Scientist: Which surface of the target, the Pseudomonas response regulator TodT, does this minibinder cover?

The target sequence is MLNTPIISIVDDDDTVRVSLDSLVRSMGYAARTYSCAEEYLACYALDLTACLISDIRMPGMSGLQLFEELQARAMGFPVIFITASLDETPELKAREMGAVGYFKKPFKGEQLMQQVRDVLNIQTAG

The starting binder is DRYDRLLERLLALFGDPRDIVLAMARALWREEKGSDEEPSPEAMRRLVRFALERYREYRRRRQ

A model of the two together, with the target as the first chain:
Amino acid sequence: MLNTPIISIVDDDDTVRVSLDSLVRSMGYAARTYSCAEEYLACYALDLTACLISDIRMPGMSGLQLFEELQARAMGFPVIFITASLDETPELKAREMGAVGYFKKPFKGEQLMQQVRDVLNIQTAG
Amino acid sequence: DRYDRLLERLLALFGDPRDIVLAMARALWREEKGSDEEPSPEAMRRLVRFALERYREYRRRRQ
Repeated sequence: MLNTPIISIVDDDDTVRVSLDSLVRSMGYAARTYSCAEEYLACYALDLTACLISDIRMPGMSGLQLFEELQARAMGFPVIFITASLDETPELKAREMGAVGYFKKPFKGEQLMQQVRDVLNIQTAG
Repeated sequence: DRYDRLLERLLALFGDPRDIVLAMARALWREEKGSDEEPSPEAMRRLVRFALERYREYRRRRQ
């Protein structure tokens, strides 16, 4: 009932996971990190996610495939992508699927933090 | 050196020197404490100063 919002983070780079975990916690949220999409989908706390931050290019299941799977499971929490890719095609696809944010690496941490706050405020208002 | 490797990875993630320095400071804190506890303001100031000095040295060597 009274739970700190959990931000789930999926990225195969351990530096990214540690850095985003620390950033999210500095905002006062809880963070859970996963090294691949399959690990995240297998966790029993999947539906406790308040917002997902995911890389797009990962070994195995991609971030877009993960997003498709979450939609097939009727998971409605907001999804933000980060990516090293300069290709605009994945960004357009992510936005068409309903992702609430898309950040190319390197990005400004304040911009990511503001997006997370914005989507969580919408979540609490709705 | 391991600080340089960490900085190289943080440069690939963040485009702003402030984000890089803060992320390094937080990484060093987690290494120092062995946990995900938040640093005190005093610990954070110390680690940010250290990280900033390492960042500036790293940038000098790449001129």

Colleague: It covers a target helix running through Thr15, Ser19 and Ser22, and a loop around Phe107. Binder Arg9 pairs with target Asp13, binder Leu13 and Phe14 rest against target Phe107, and binder Arg26 and Arg30 reach the target helix. Every structure and effect on binding here is computed, not measured. Each variant is compared with the reference, the best design so far.

Scientist: True or false: Arg9Thr+Arg26Leu would outperform the starting design.

Colleague: False, it is predicted to underperform. Binder Arg9 ordinarily makes a salt bridge to target Asp13 and a hydrogen bond to target Thr15, while binder Arg26 leans on target Ser22. Short, neutral threonine cannot replace that salt bridge, but the variant has no reliable placement, and neither edit can be blamed separately.

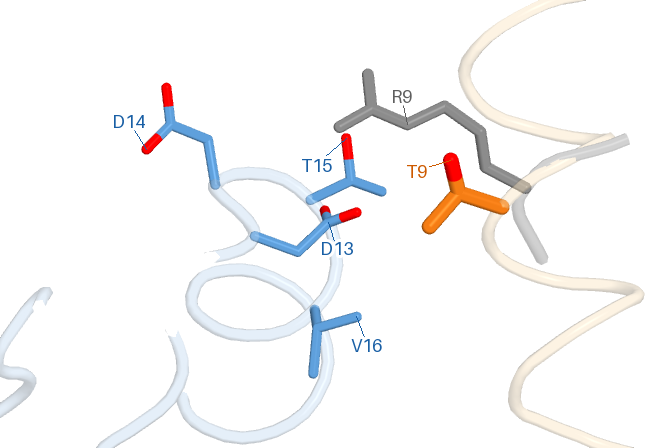
Arg9Thr near target Asp13 and Thr15, with the old side chain gray, the new one orange and target residues blue. The close-ups each come from a single predicted structure, whose polar contacts are dashed; the text counts only contacts that most of the models share.

Scientist: Does the binder bind better with Ala27Asn?

Colleague: Yes, far better in the prediction, and this becomes the reference. Ala27, in the binder's second helix, has no lasting target contact. Asparagine reaches target Val18 and hydrogen-bonds to target Ser19, so its amide seems well matched to that hydroxyl. Binder Phe14 also gains contact with target Leu23, and binder Ala23 with target Ser19, although binder Arg30 loses its salt bridge to target Asp21.

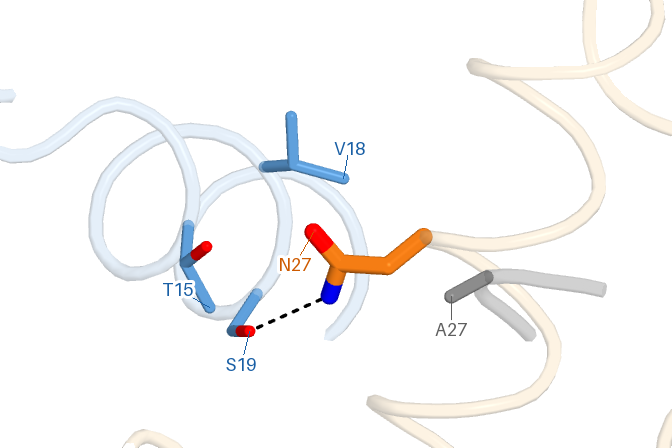
Ala27Asn beside target Thr15, Val18 and Ser19.

Scientist: Tell me whether Leu6His+Arg9Tyr+Phe14Asn improves affinity.

Colleague: No, predicted affinity drops sharply. In the reference, binder Leu6 grazes target Thr15, binder Arg9 pairs with target Asp13, and binder Phe14 nestles against target Ser19, Leu23 and Phe107. Removing both a charge pair and a large hydrophobic contact plausibly hurts, but there is no trustworthy arrangement of the variant to inspect.

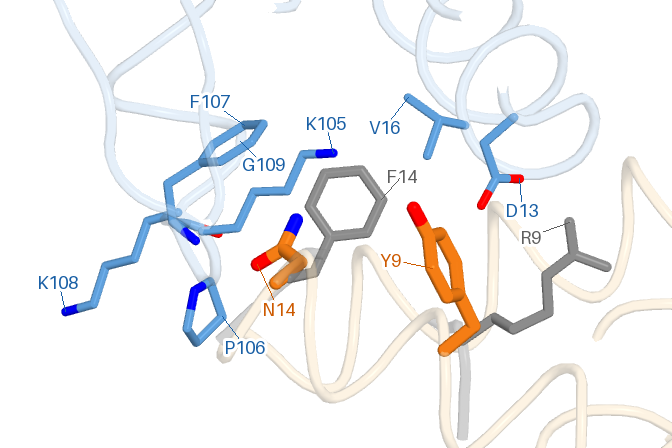
Phe14Asn and Arg9Tyr laid onto the earlier design's pose, near target Asp13, Val16 and Phe107.

Scientist: Is Arg18Glu+Asp19Glu+Trp29Tyr predicted to be the better binder?

Colleague: No, predicted far worse. In the binder's second helix, positions 18 and 29 make no stable target contact before or after. Binder Glu19 keeps aspartate's hydrogen bond to the backbone of target Gly109 and adds one to that of Glu110, while binder Ala23 loses contact with target Ser19. These contacts do not explain so large a loss.

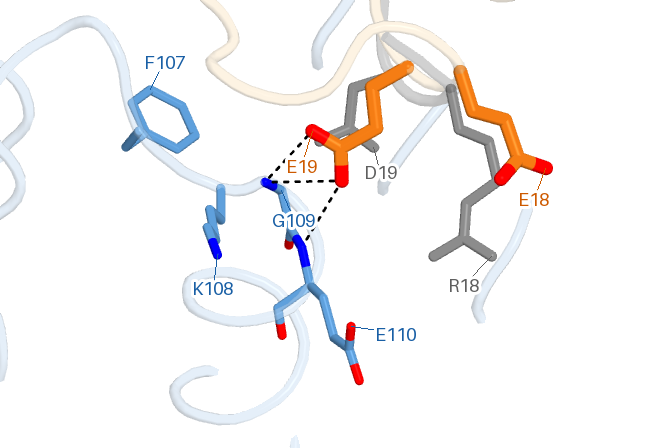
Asp19Glu and Arg18Glu with target Phe107 through Glu110.

Scientist: Gain, loss or no change from Gly15Ser+Lys33Ala+Glu38Leu?

Colleague: A predicted gain, and all three edits enter the reference. Ser15, in a binder loop, keeps glycine's backbone hydrogen bond to target Phe107, settles against target Pro106 and Phe107, and adds hydrogen bonds to the target backbone at Phe107 and Lys108. Binder Leu38 lies against target Arg25, which glutamate only brushes, while binder position 33 stays out of contact.

Binder Asp36 also gains a backbone hydrogen bond to target Arg25, and binder Arg26 pairs with target Asp21 while approaching that same Arg25. A small hydroxyl plausibly suits the target loop's exposed backbone, but no edit earns the credit alone.

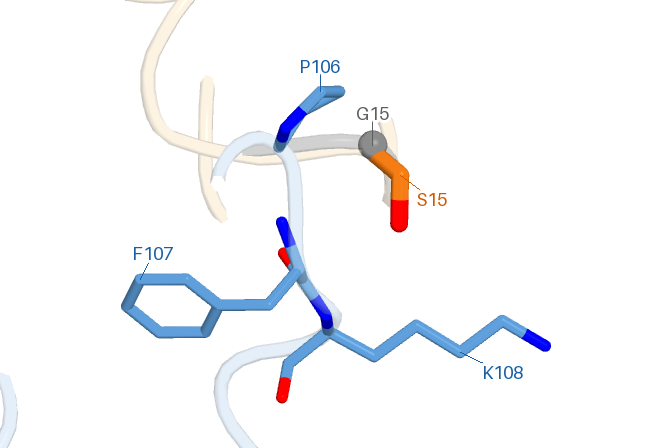
Gly15Ser beside target Pro106, Phe107 and Lys108.

Scientist: Would Arg9Lys+Arg26Met+Asp36Pro make the binder better?

Colleague: Probably not; predicted binding looks unchanged. Binder Lys9 retains the salt bridge to target Asp13. Binder Met26 stays against target Ser22, shedding both the attraction to target Asp21 and the like charge near target Arg25, which binder Arg30 takes over as it leaves target Asp14. Binder positions 36 and 38 lose their hold on Arg25. The changes may offset one another.

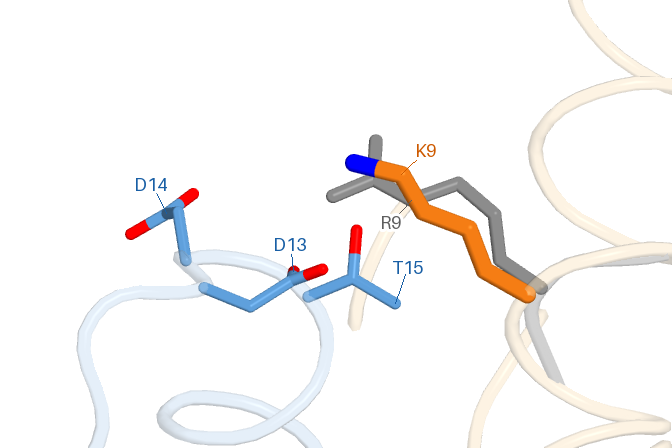
Arg9Lys with target Asp13, Asp14 and Thr15.

Scientist: True or false: Ala23Gly+Asp36Pro would outperform the reference.

Colleague: False, it is expected to underperform. Binder Ala23 sits against target Ser19, which glycine hardly reaches, while binder Pro36 keeps the backbone hydrogen bond to target Arg25. Glycine may cost both packing and helix stability, though salt bridges also shift, and this variant alone cannot separate the edits.

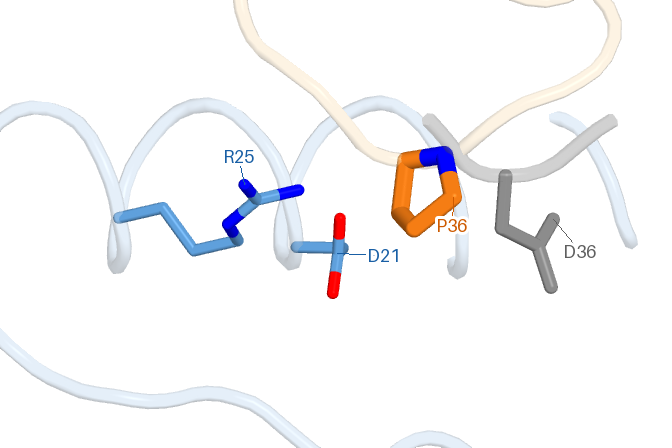
Asp36Pro with target Asp21 and Arg25.

Scientist: Does the binder bind better with Asp36Pro alone?

Colleague: No, about the same in the prediction. The binder loop's hydrogen bond to target Arg25 fades to a glancing contact, so it appears dispensable. That points to Ala23Gly as the likely cause of the previous loss.

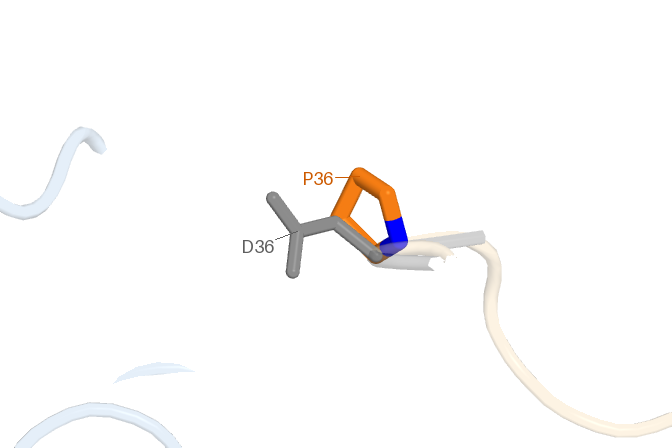
Asp36Pro, with no target residue close enough to be drawn.

Scientist: Can you tell me whether Arg9Glu+Leu13Phe+Asp16Ala improves affinity?

Colleague: Predicted affinity drops steeply. In the reference, binder Arg9 pairs with target Asp13, binder Leu13 fits among target Val16, Lys105 and Phe107, and binder Asp16 skims the target loop. Glutamate could be repelled by the target's aspartates, and phenylalanine could crowd leucine's space. Both remain inferences, since the variant cannot be placed with confidence.

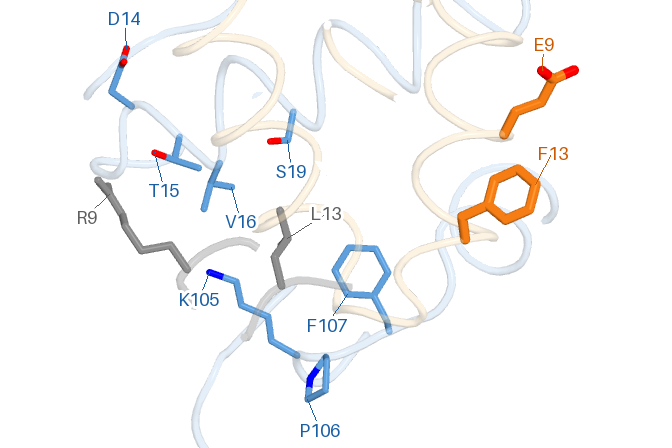
Leu13Phe and Arg9Glu laid onto the earlier design's pose, near target Asp14, Val16 and Phe107.

Scientist: Is the Leu22Phe variant predicted to be the better binder?

Colleague: No, predicted comparable. Leu22, in the binder's second helix, has no persistent target contact, and the larger ring only just reaches target Ser22, apparently too little to matter.

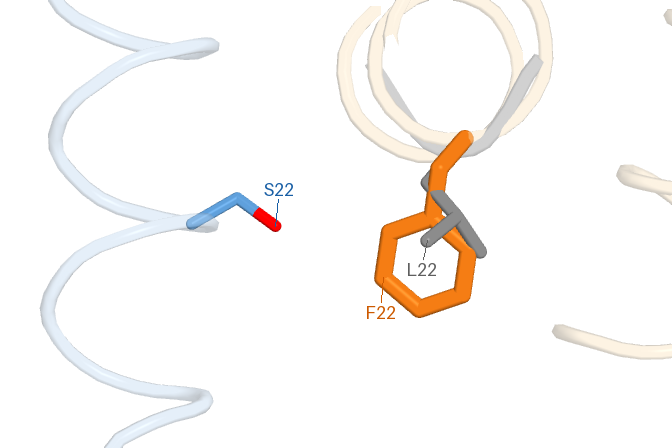
Leu22Phe near target Ser22.

Scientist: Gain, loss or no change from Ala23Thr?

Colleague: A large predicted loss. Threonine still touches target Ser19, but binder Phe14 loses that residue, binder Leu10 loses target Thr15, and binder Arg26 loses its salt bridge to target Asp21. The branched side chain may wedge the helices apart. With glycine seemingly too small, alanine looks like the size this spot accepts.

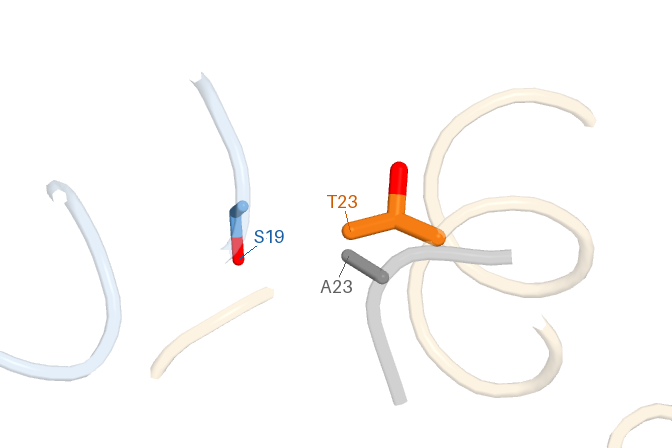
Ala23Thr beside target Ser19.

Scientist: Would Arg9Lys alone make the binder better?

Colleague: Probably not; the prediction looks unchanged. Lysine, on the binder's first helix, keeps the salt bridge to target Asp13 and the packing against target Thr15, losing only the hydrogen bond to the latter. A long, positive side chain seems to matter more than that bond.

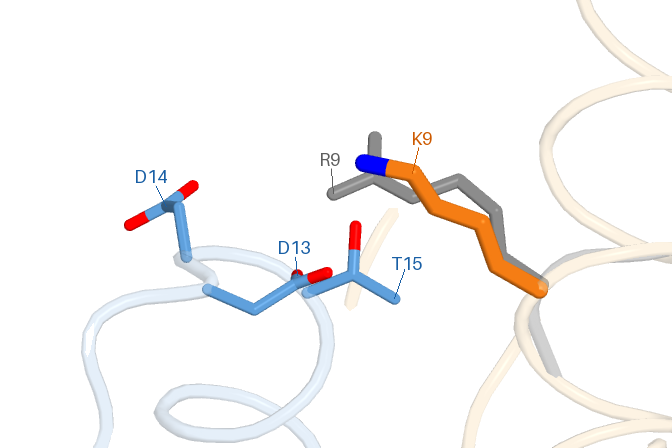
Arg9Lys near target Asp13, Asp14 and Thr15.

Scientist: True or false: Ala12Gln+Ser15Met+Asp36Trp would outperform the reference.

Colleague: False, the two are predicted to tie. Binder Gln12, like alanine, only skirts target Lys105 and Pro106. Binder Met15 trades serine's side-chain hydrogen bonds for contact with target Lys108, keeping the backbone bond to target Phe107. Binder Trp36 spreads over target Arg17, Val18, Asp21 and Thr33, while binder Ala23 loses target Ser19. Touching more of the target does not by itself bring a gain.

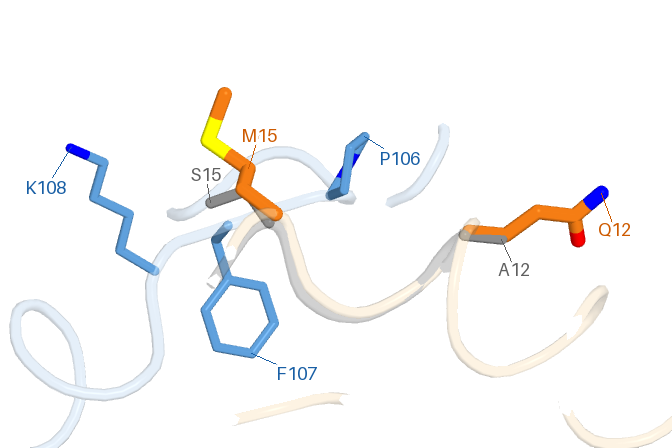
Ser15Met and Ala12Gln with target Pro106, Phe107 and Lys108.

Scientist: Does the binder bind better with Asp36Pro+Arg62Asn?

Colleague: No, computed binding is about the same. Binder Pro36 preserves the backbone hydrogen bond to target Arg25, and position 62, on the binder's third helix, engages the target in neither form. Binder Arg30 loses its salt bridge to target Asp14 at no evident cost.

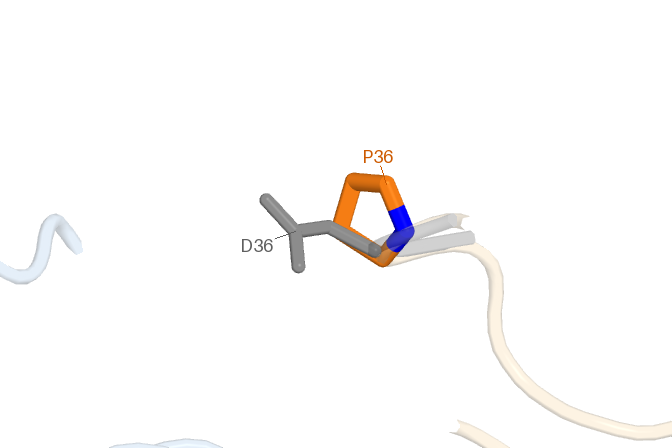
Asp36Pro, with no target residue near enough to appear.

Scientist: Tell me whether Leu22Phe+Arg62Asn improves affinity.

Colleague: No, predicted affinity is steady. Binder Phe22 now rests on target Ser22, unlike leucine, and binder Asn62 stays uninvolved. Binder Arg26 loses its salt bridge to target Asp21, which may cancel any benefit from the ring.

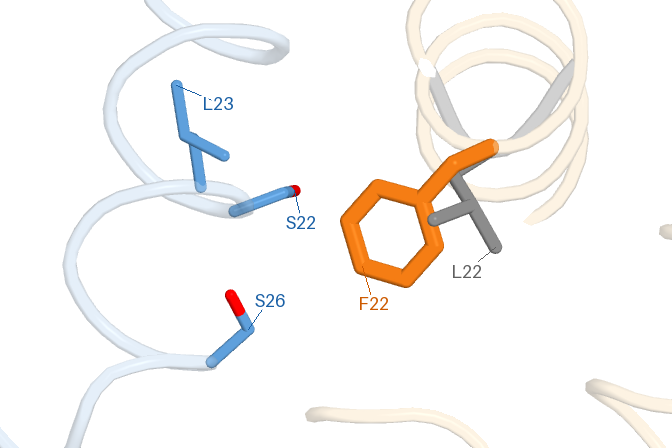
Leu22Phe with target Ser22, Leu23 and Ser26.

Scientist: Is Leu22Phe+Arg26Met predicted to be the better binder?

Colleague: Yes, predicted better, and both edits are kept. Binder Phe22 and Met26, a helical turn apart, both lie against target Ser22. Methionine gives up arginine's salt bridge to target Asp21 and its like charge near target Arg25; binder Arg30 inherits both and releases target Asp14. Leu22Phe ties alone, and Arg26Met ties in other company, so the two may cooperate as a nonpolar patch. No variant tests Arg26Met by itself, however.

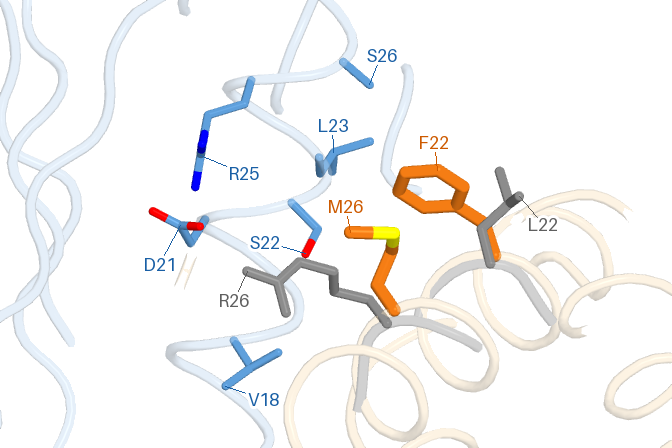
Arg26Met and Leu22Phe near target Asp21, Ser22 and Arg25.

Scientist: Which design is best overall?

Colleague: The one carrying Gly15Ser+Leu22Phe+Arg26Met+Ala27Asn+Lys33Ala+Glu38Leu. It has a confidently modelled interface and is predicted to bind far better than the start.

Its sequence is DRYDRLLERLLALFSDPRDIVFAMAMNLWREEAGSDELPSPEAMRRLVRFALERYREYRRRRQ

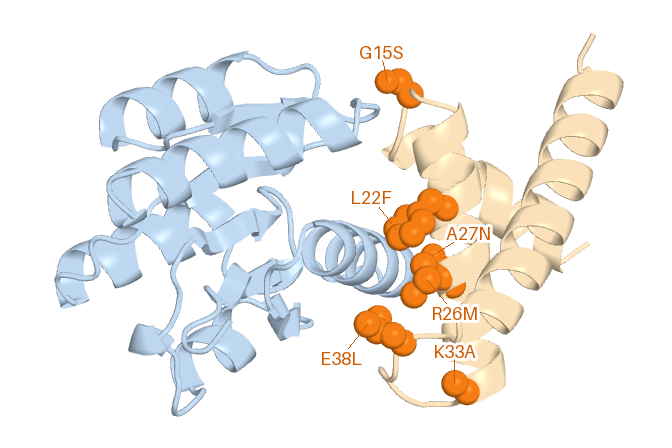
The whole final complex, with the target pale blue, the binder pale orange and side chains that differ from the start as orange spheres.

Scientist: What does this target want from a binder?

Colleague: Along the target helix, the predictions favor binder Asn27, whose amide reaches target Ser19 and which gives the clearest gain from a single edit. Beside it they favor a small alanine at binder position 23, and Phe22 with Met26 over target Ser22. Binder position 9 suits arginine or lysine facing target Asp13, while binder Arg30 offers a positive charge to target Asp21.

At the target loop, they favor hydrophobic binder Leu13 and Phe14 against target Phe107, with a backbone hydrogen bond from binder position 15, where serine works and methionine appears tolerated. Binder Leu38 covers target Arg25, though its own contribution is untested, and binder positions 36 and 62 look permissive.

They disfavor threonine, and probably glycine, at binder position 23. On the evidence of combined edits only, they also argue against removing the binder's positive charge at position 9, enlarging its Leu13, making its Phe14 polar, or introducing Arg18Glu+Asp19Glu+Trp29Tyr.